# A minibinder for a MaoC-like domain-containing protein

The target is a MaoC-like domain-containing protein from Pseudomonadota.

Target sequence: MSKSRNAKYWHEFEVGEVIETSGRTIESGDVNLFAGLSGDFNPVHVNQVYAEKGMFGVRIGHGLLTLAVTSGQMNQTGMFEGTTIGFLGMDNVRFSSPVRFGDTVLTTATVTSTRESNKPGRGVVAMTITTKNQRGETVLTYDQALLMAGKPA

Starting binder, 74 residues: SIIERLREIVEAGDPGAFFEFRALVKEYLARKGLSEEKRMAVLDDVMALFVDYMFGEISREEMLEEVREILESN

A model of the two together, with the target as the first chain:
Amino acid sequence: MSKSRNAKYWHEFEVGEVIETSGRTIESGDVNLFAGLSGDFNPVHVNQVYAEKGMFGVRIGHGLLTLAVTSGQMNQTGMFEGTTIGFLGMDNVRFSSPVRFGDTVLTTATVTSTRESNKPGRGVVAMTITTKNQRGETVLTYDQALLMAGKPA
Amino acid sequence: SIIERLREIVEAGDPGAFFEFRALVKEYLARKGLSEEKRMAVLDDVMALFVDYMFGEISREEMLEEVREILESN
Repeated sequence: MSKSRNAKYWHEFEVGEVIETSGRTIESGDVNLFAGLSGDFNPVHVNQVYAEKGMFGVRIGHGLLTLAVTSGQMNQTGMFEGTTIGFLGMDNVRFSSPVRFGDTVLTTATVTSTRESNKPGRGVVAMTITTKNQRGETVLTYDQALLMAGKPA
Repeated sequence: SIIERLREIVEAGDPGAFFEFRALVKEYLARKGLSEEKRMAVLDDVMALFVDYMFGEISREEMLEEVREILESN
């Protein structure tokens, strides 16, 4: 497998580096597709009459849909294509504000650690990921670690 | 022992084994007198071995032995 042109080896990330994604607008179609995929038909997502009486006054997207969109935005940077060996986990996942239909979400990631792994030729890249809506409200945060390739000798 | 509990998780083969394995190791490390930074680094190294096992690069027993060595040295 060849490395994508934008892909980085683990040692090409710098601690404190900020990665910015393009935006993505979430519409009713996205939410309905995710409900169908996941089986999560909670009325706050799919029943406008119900949602109008609730805390948010409108239907909202699934928290996990936002996470899926965030993951796609990170992938679309190309920085991880062909160089990611594996996912090592995520921590401190918080869904702090709802995503409403019509909201546009933007993701930034800050590299918090880079180091060679316990075996040579590959490394661990950790980052804190923050997704915000167009109003500047944080809708999702989490920490993530990836096992990534190094430059071939 | 933690290694026997980890072996049981892997042998059960449930779809959530990755996360269950990770949660158990994280809990084990939380009881150590390590900084959060060190605990996360150790956890990430352990999970890199689990990834190697998942992709067939090492056997279950090789993975568990290497995990044991990491956990005992910290």

All structures and binding effects here are computed rather than measured, and would need confirming by experiment.

## Binder helices 2 and 3 around target Leu88

According to the structural model, F18S+M47F greatly decreases binding. In the starting binder, Phe18 on helix 2 rests against target Phe87 and Leu88, while Met47 on helix 3 meets the same leucine. The variant has no reliable placement on the target. Serine probably gives up nonpolar contact, and a rigid ring may fit poorly in place of flexible methionine. The starting sequence remains the working design.

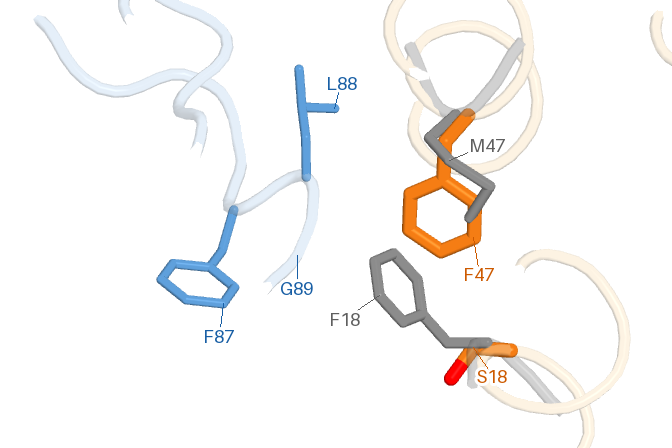
F18S and M47F near target Phe87, Leu88 and Gly89, with old side chains gray, new ones orange and target residues blue. These views use one predicted model apiece and draw its polar contacts as dashes; the description keeps to bonds found in a majority of the models.

The predicted effect of A41K+D44S+M47Y+F55R is that binding gets much weaker. Originally, these helix 3 residues supply a backbone hydrogen bond to target Arg115, packing against Val124 and Leu88, and a glancing contact with Ile85. No convincing complex is predicted afterward. Adding positive charge and removing an acid near target Arg115 could contribute.

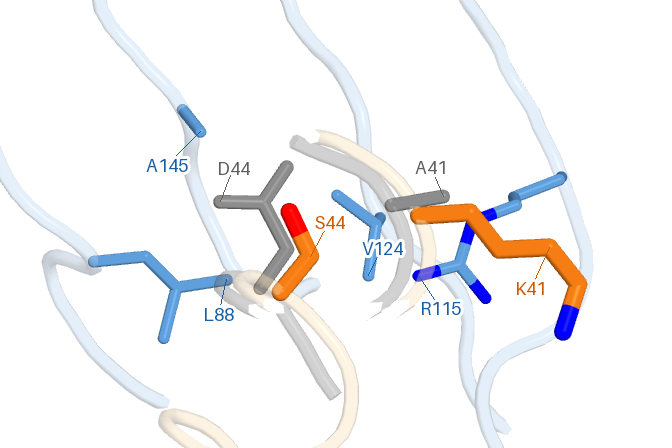
D44S and A41K beside target Leu88, Arg115, Val124 and Ala145.

The R22V+M40F+A41L+M47F variant is expected to bind far less tightly than the working design. Binder Arg22, on helix 2, hydrogen-bonds to the backbone of target Leu88, lies against Gly89 and forms a salt bridge with Asp91. Valine can make neither polar interaction. However, three helix 3 side chains also grow, and the variant's position is too uncertain to separate these effects.

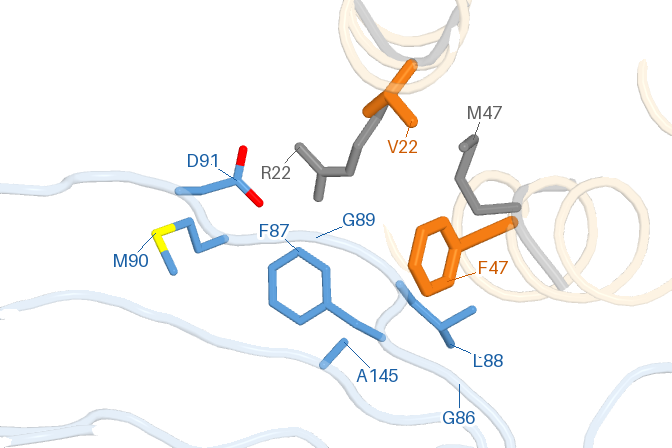
R22V and M47F overlaid on the working design's pose, along target Gly86 to Asp91.

## Helix 3, facing target Leu147, Arg115 and Ile85

For A48V+I58V, essentially no effect on affinity is expected. Binder Val48 keeps alanine's contact with target Leu147 and also reaches Leu88, suggesting room for a slightly larger nonpolar group. Meanwhile, target Lys119 loses its faint contact with binder loop residue 58 and its salt bridge with binder Glu66. Gains and losses may cancel, and neither substitution is kept.

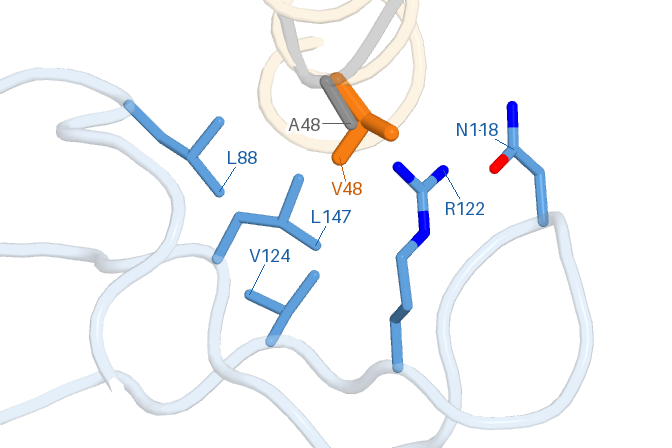
A48V among target Leu88, Val124 and Leu147.

The model predicts that A41D+A48L sharply decreases binding. The two binder alanines previously contacted target Arg115 and Leu147, respectively, and their replacements yield no dependable bound structure. Leucine may overfill a space that accepts valine, although Asp41 could also be responsible.

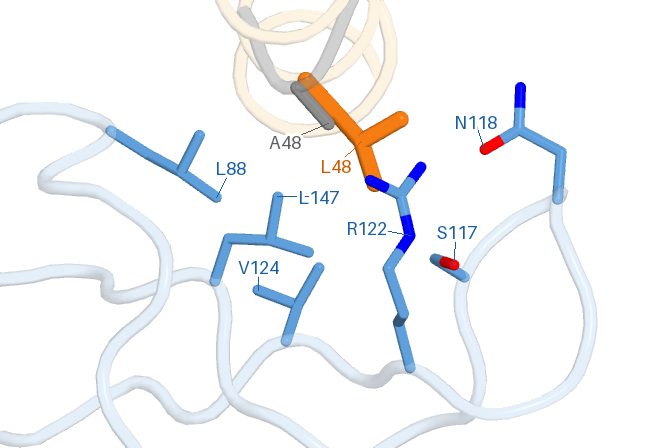
A48L with target Leu88, Arg122, Val124 and Leu147.

With A41E+L49S+F55N+S73A, binding is predicted to get stronger. Binder Glu41 retains the backbone hydrogen bond to target Arg115 and now packs against that residue too. Binder Asn55 hydrogen-bonds to the backbone of target Ile85, which phenylalanine only grazed; an amide is a natural partner for an exposed strand backbone. Binder Ser49 gives up marginal contacts with target Asn118 and Lys119, and position 73 stays off the interface.

Elsewhere, binder Phe18 gains contact with target Gly89, and binder Val51 with target Ile85. No single substitution can take the credit, and all four enter the working design.

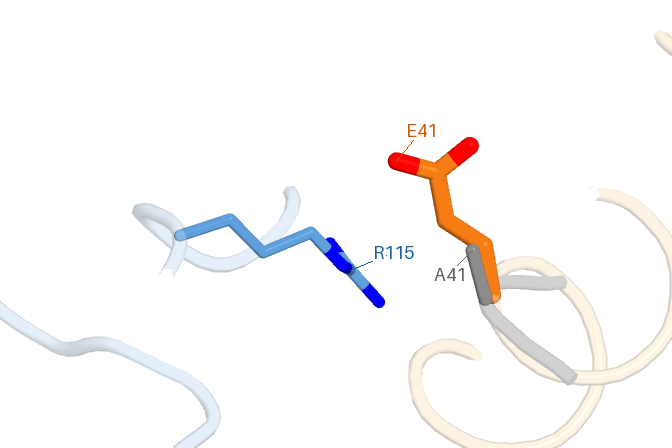
A41E beside target Arg115.

## Contacts along the target strand from Phe87 to Asp91

The expected effect of R22K+E41W+A48T+E66D on affinity is strongly detrimental. In the binder, Lys22 and Asp66 preserve charge but have shorter reach, which might strain the salt bridges to target Asp91 and Lys119. The variant also puts a bulky ring by target Arg115 and a hydroxyl by nonpolar Leu147. With no trustworthy arrangement predicted, these explanations remain tentative.

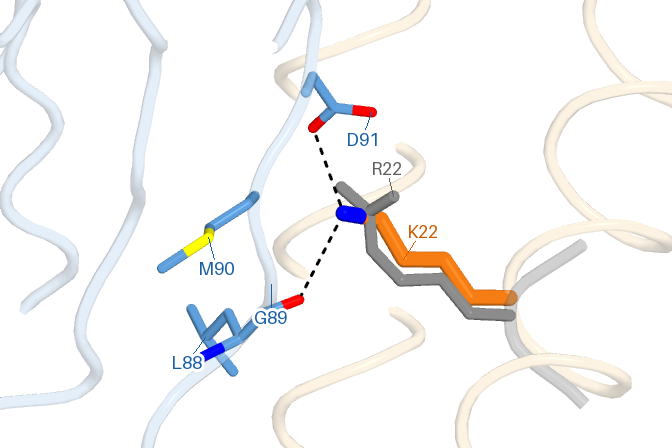
R22K alongside target Leu88, Gly89, Met90 and Asp91.

In the modelled complex, F18Y+I70L decreases binding. Binder Tyr18 trades phenylalanine's packing for hydrogen bonds to the backbone of target Phe87 and Gly89, and binder Phe19 loses its contact with target Phe87. Position 70, on binder helix 4, brushes target Asn118 both before and after. The new hydrogen bonds apparently do not repay the lost packing and the cost of taking a hydroxyl out of water.

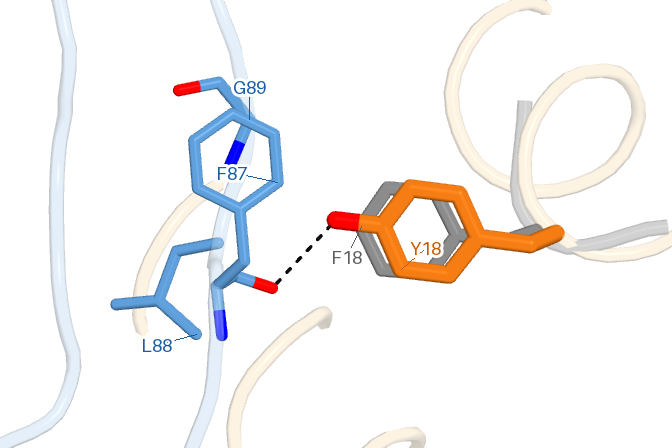
F18Y beside target Phe87, Leu88 and Gly89.

With F18Y+R22M+D45S+N55G, binding is predicted to get much weaker. Besides altering the binder's ring at 18, this removes the charges that pair with target Asp91 and Arg115, along with the amide at target Ile85. The variant finds no well-defined position, plausibly because several anchors change together.

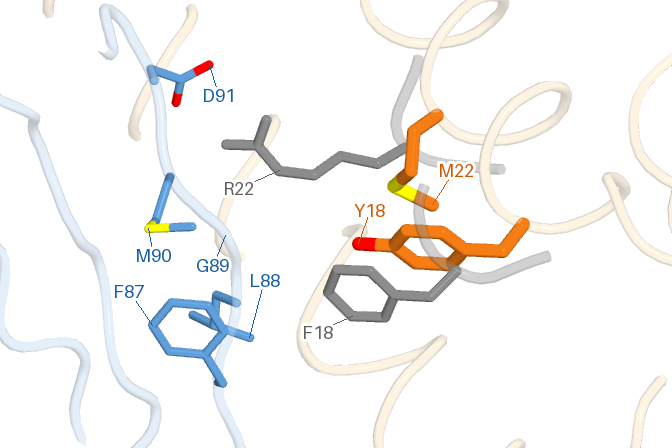
R22M and F18Y along target Phe87 to Asp91.

## The binder's outer surface and its contact face

The D14N+E72D variant is expected to bind more tightly than the working design. Binder residue 14 lies in a loop and residue 72 on helix 4, and neither holds a lasting contact with the target before or after. The pair removes one negative charge, but the contacts do not explain the gain. Both substitutions are carried forward.

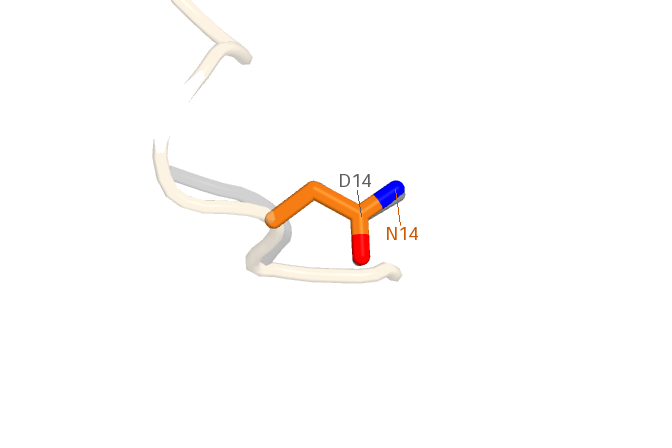
D14N, with no target residue close enough to draw.

For affinity, D44L+V51Y is predicted to be highly detrimental. On binder helix 3, Asp44 fits against target Leu88 and Val124, and Val51 against target Ile85 and Gly86. Larger side chains might seem suited to such nonpolar neighbors, yet no credible complex emerges. Packing against glycine implies a close approach to the backbone, which may leave too little room for tyrosine.

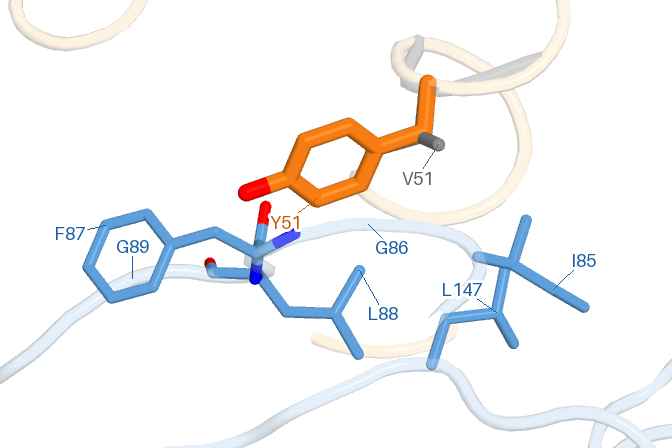
V51Y overlaid on the working design's pose, near target Ile85, Gly86 and Phe87.

According to the model, F18L+E41M+D44A+E66H greatly decreases binding. Binder Leu18 only skims target Phe87, where the ring covered Phe87 through Gly89. Binder Ala44 still meets target Val124 but loses Leu88. Binder Met41 keeps the backbone hydrogen bond and packing at target Arg115, but lacks the salt bridge that Glu41 makes in the current working design. Target Lys119 also loses its salt bridges to binder positions 66 and 52. Thinner packing and lost charge pairing probably both matter.

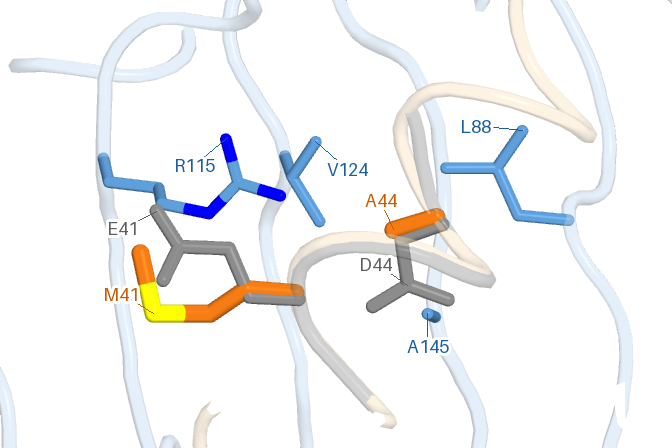
D44A and E41M with target Leu88, Arg115 and Val124.

The predicted effect of F18Y+K26F+D45L+A48L is that binding gets far weaker. Binder Lys26 and Asp45 form salt bridges with target Asp91 and Arg115, respectively, which nonpolar replacements cannot do. Binder Tyr18 and Leu48 may further disturb packing at target Phe87 and Leu147, though the prediction is too uncertain to show new contacts.

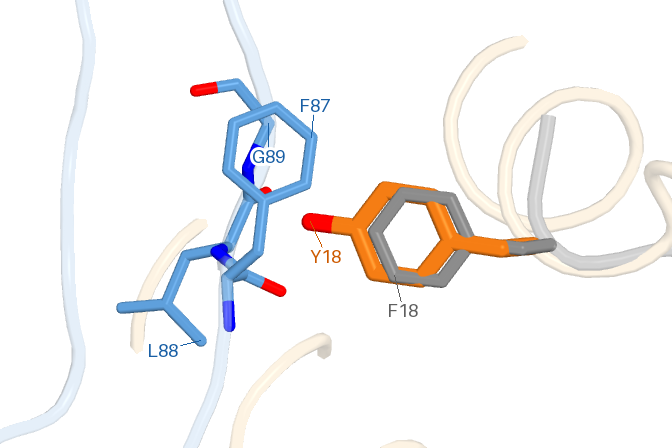
F18Y overlaid on the working design's pose, beside target Phe87, Leu88 and Gly89.

The E27A+E61D variant should, by prediction, bind about as well as the working design. These binder positions, on helices 2 and 4, make no persistent target contact in either form, consistent with their tolerance of change. The pair is not kept.

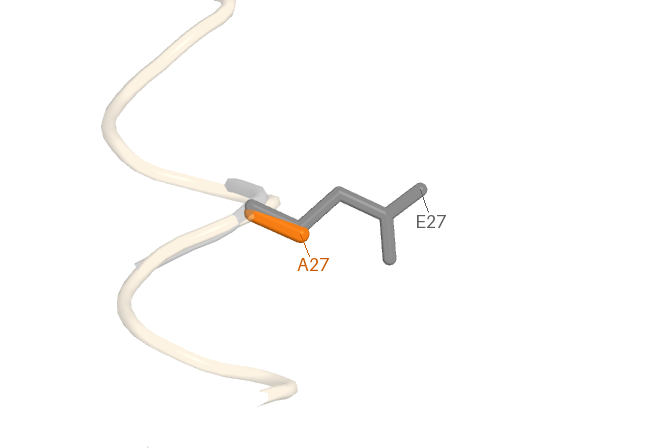
E27A, with no target residue near enough to appear.

## The rim near target Asp91 and the Ser117 to Lys119 loop

The computed effect of M40Q+F50Y on affinity is beneficial. On binder helix 3, Gln40 only grazes target Asp91, as methionine did, and neither ring at position 50 steadily engages the target. More polar side chains may suit these surroundings, but the contacts offer no clear explanation. Both substitutions join the working design.

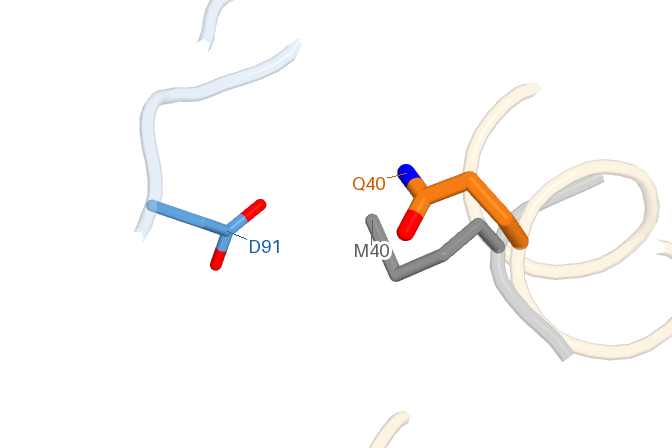
M40Q near target Asp91.

The structural model has R22L+D44Q+D45L+E66W decreasing binding severely. Binder Arg22, Asp45 and Glu66 pair with target Asp91, Arg115 and Lys119, respectively, and all three become hydrophobic. Binder residue 44 also lengthens beside target Leu88 and Val124. The variant cannot be placed reliably, perhaps because those charge pairs help orient the helices.

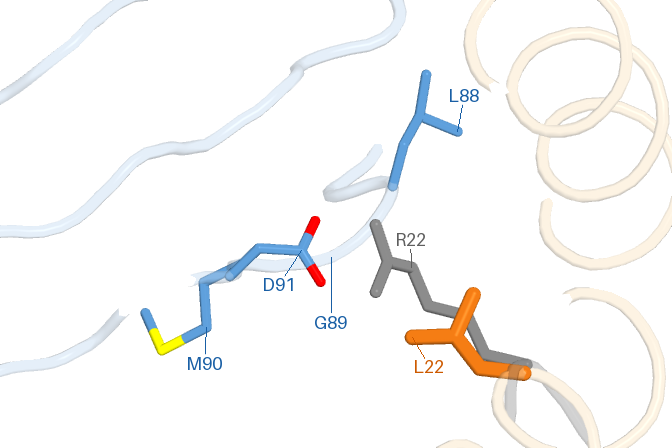
R22L overlaid on the working design's pose, along target Leu88 to Asp91.

With G33P+E36K, predicted binding gets neither appreciably stronger nor weaker. Proline restricts a binder loop and lysine reverses a charge early in helix 3, but neither position has a stable target contact before or after. The working design stays as it is.

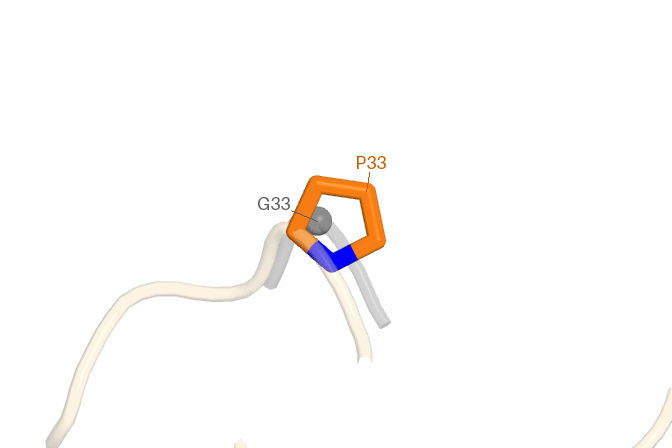
G33P, with no target residue within drawing distance.

The E8A+I70L variant is expected to bind about as tightly as the working design. Binder position 8, on helix 1, stays off the interface, while Leu70 brushes target Asn118 just as isoleucine did. Binder Asp44 loses its packing against target Leu88 at no evident cost. The pair is not adopted, but its tolerance suggests that tyrosine was the liability in F18Y+I70L.

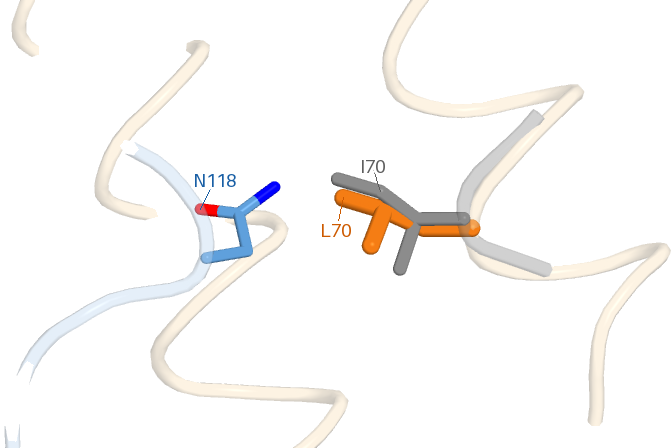
I70L near target Asn118.

The predicted effect of Q40L+A48D+V51Y+D52K on affinity is strongly detrimental. Binder Asp52 forms salt bridges with target Lys119 and Arg122, so lysine there probably brings repulsion. The other substitutions put a charge against target Leu147, a large ring against Ile85 and Gly86, and a nonpolar group near Asp91. No clear binding arrangement remains to show which matters most.

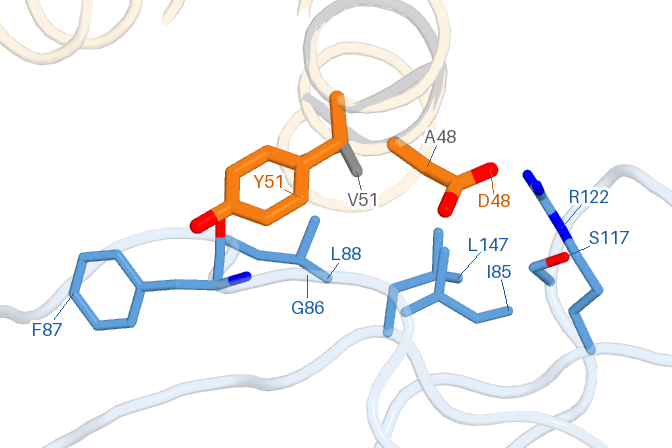
V51Y and A48D overlaid on the working design's pose, near target Ile85, Gly86, Arg122 and Leu147.

## The whole interface

The best design overall carries D14N+M40Q+A41E+L49S+F50Y+F55N+E72D+S73A. It is predicted to bind far better than the starting binder, and its interface is modelled with confidence.

Final sequence: SIIERLREIVEAGNPGAFFEFRALVKEYLARKGLSEEKRQEVLDDVMASYVDYMNGEISREEMLEEVREILDAN

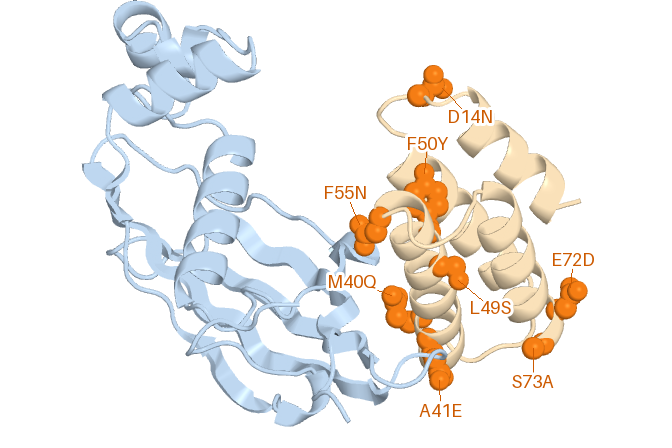
The final complex, with the target pale blue, the binder pale orange and side chains that differ from the start as orange spheres.

The predictions favor a closely fitted nonpolar center. On binder helix 2, that means phenylalanine at 18 across target Phe87 to Gly89, supported by binder Phe19. On helix 3, it means methionine at 47 against target Leu88, alanine or valine at 48 against target Leu147, and a compact valine at 51 against target Ile85 and Gly86.

Around that center, they favor complementary charges: binder Arg22 and Lys26 for target Asp91, binder Asp45 for target Arg115, binder Asp52 for target Lys119 and Arg122, and binder Glu66 for target Lys119. Binder Glu41, Asp44 and Asn55 complete the face, meeting target Arg115, the Leu88 and Val124 patch, and the Ile85 backbone, respectively.

The predictions disfavor variants that replace binder Phe18 or Arg22, put large side chains at 48 or 51 or rings at 47, or exchange the paired charges for hydrophobic or oppositely charged groups. Because substitutions always came in combination, these preferences are firmer as a pattern than at any single position.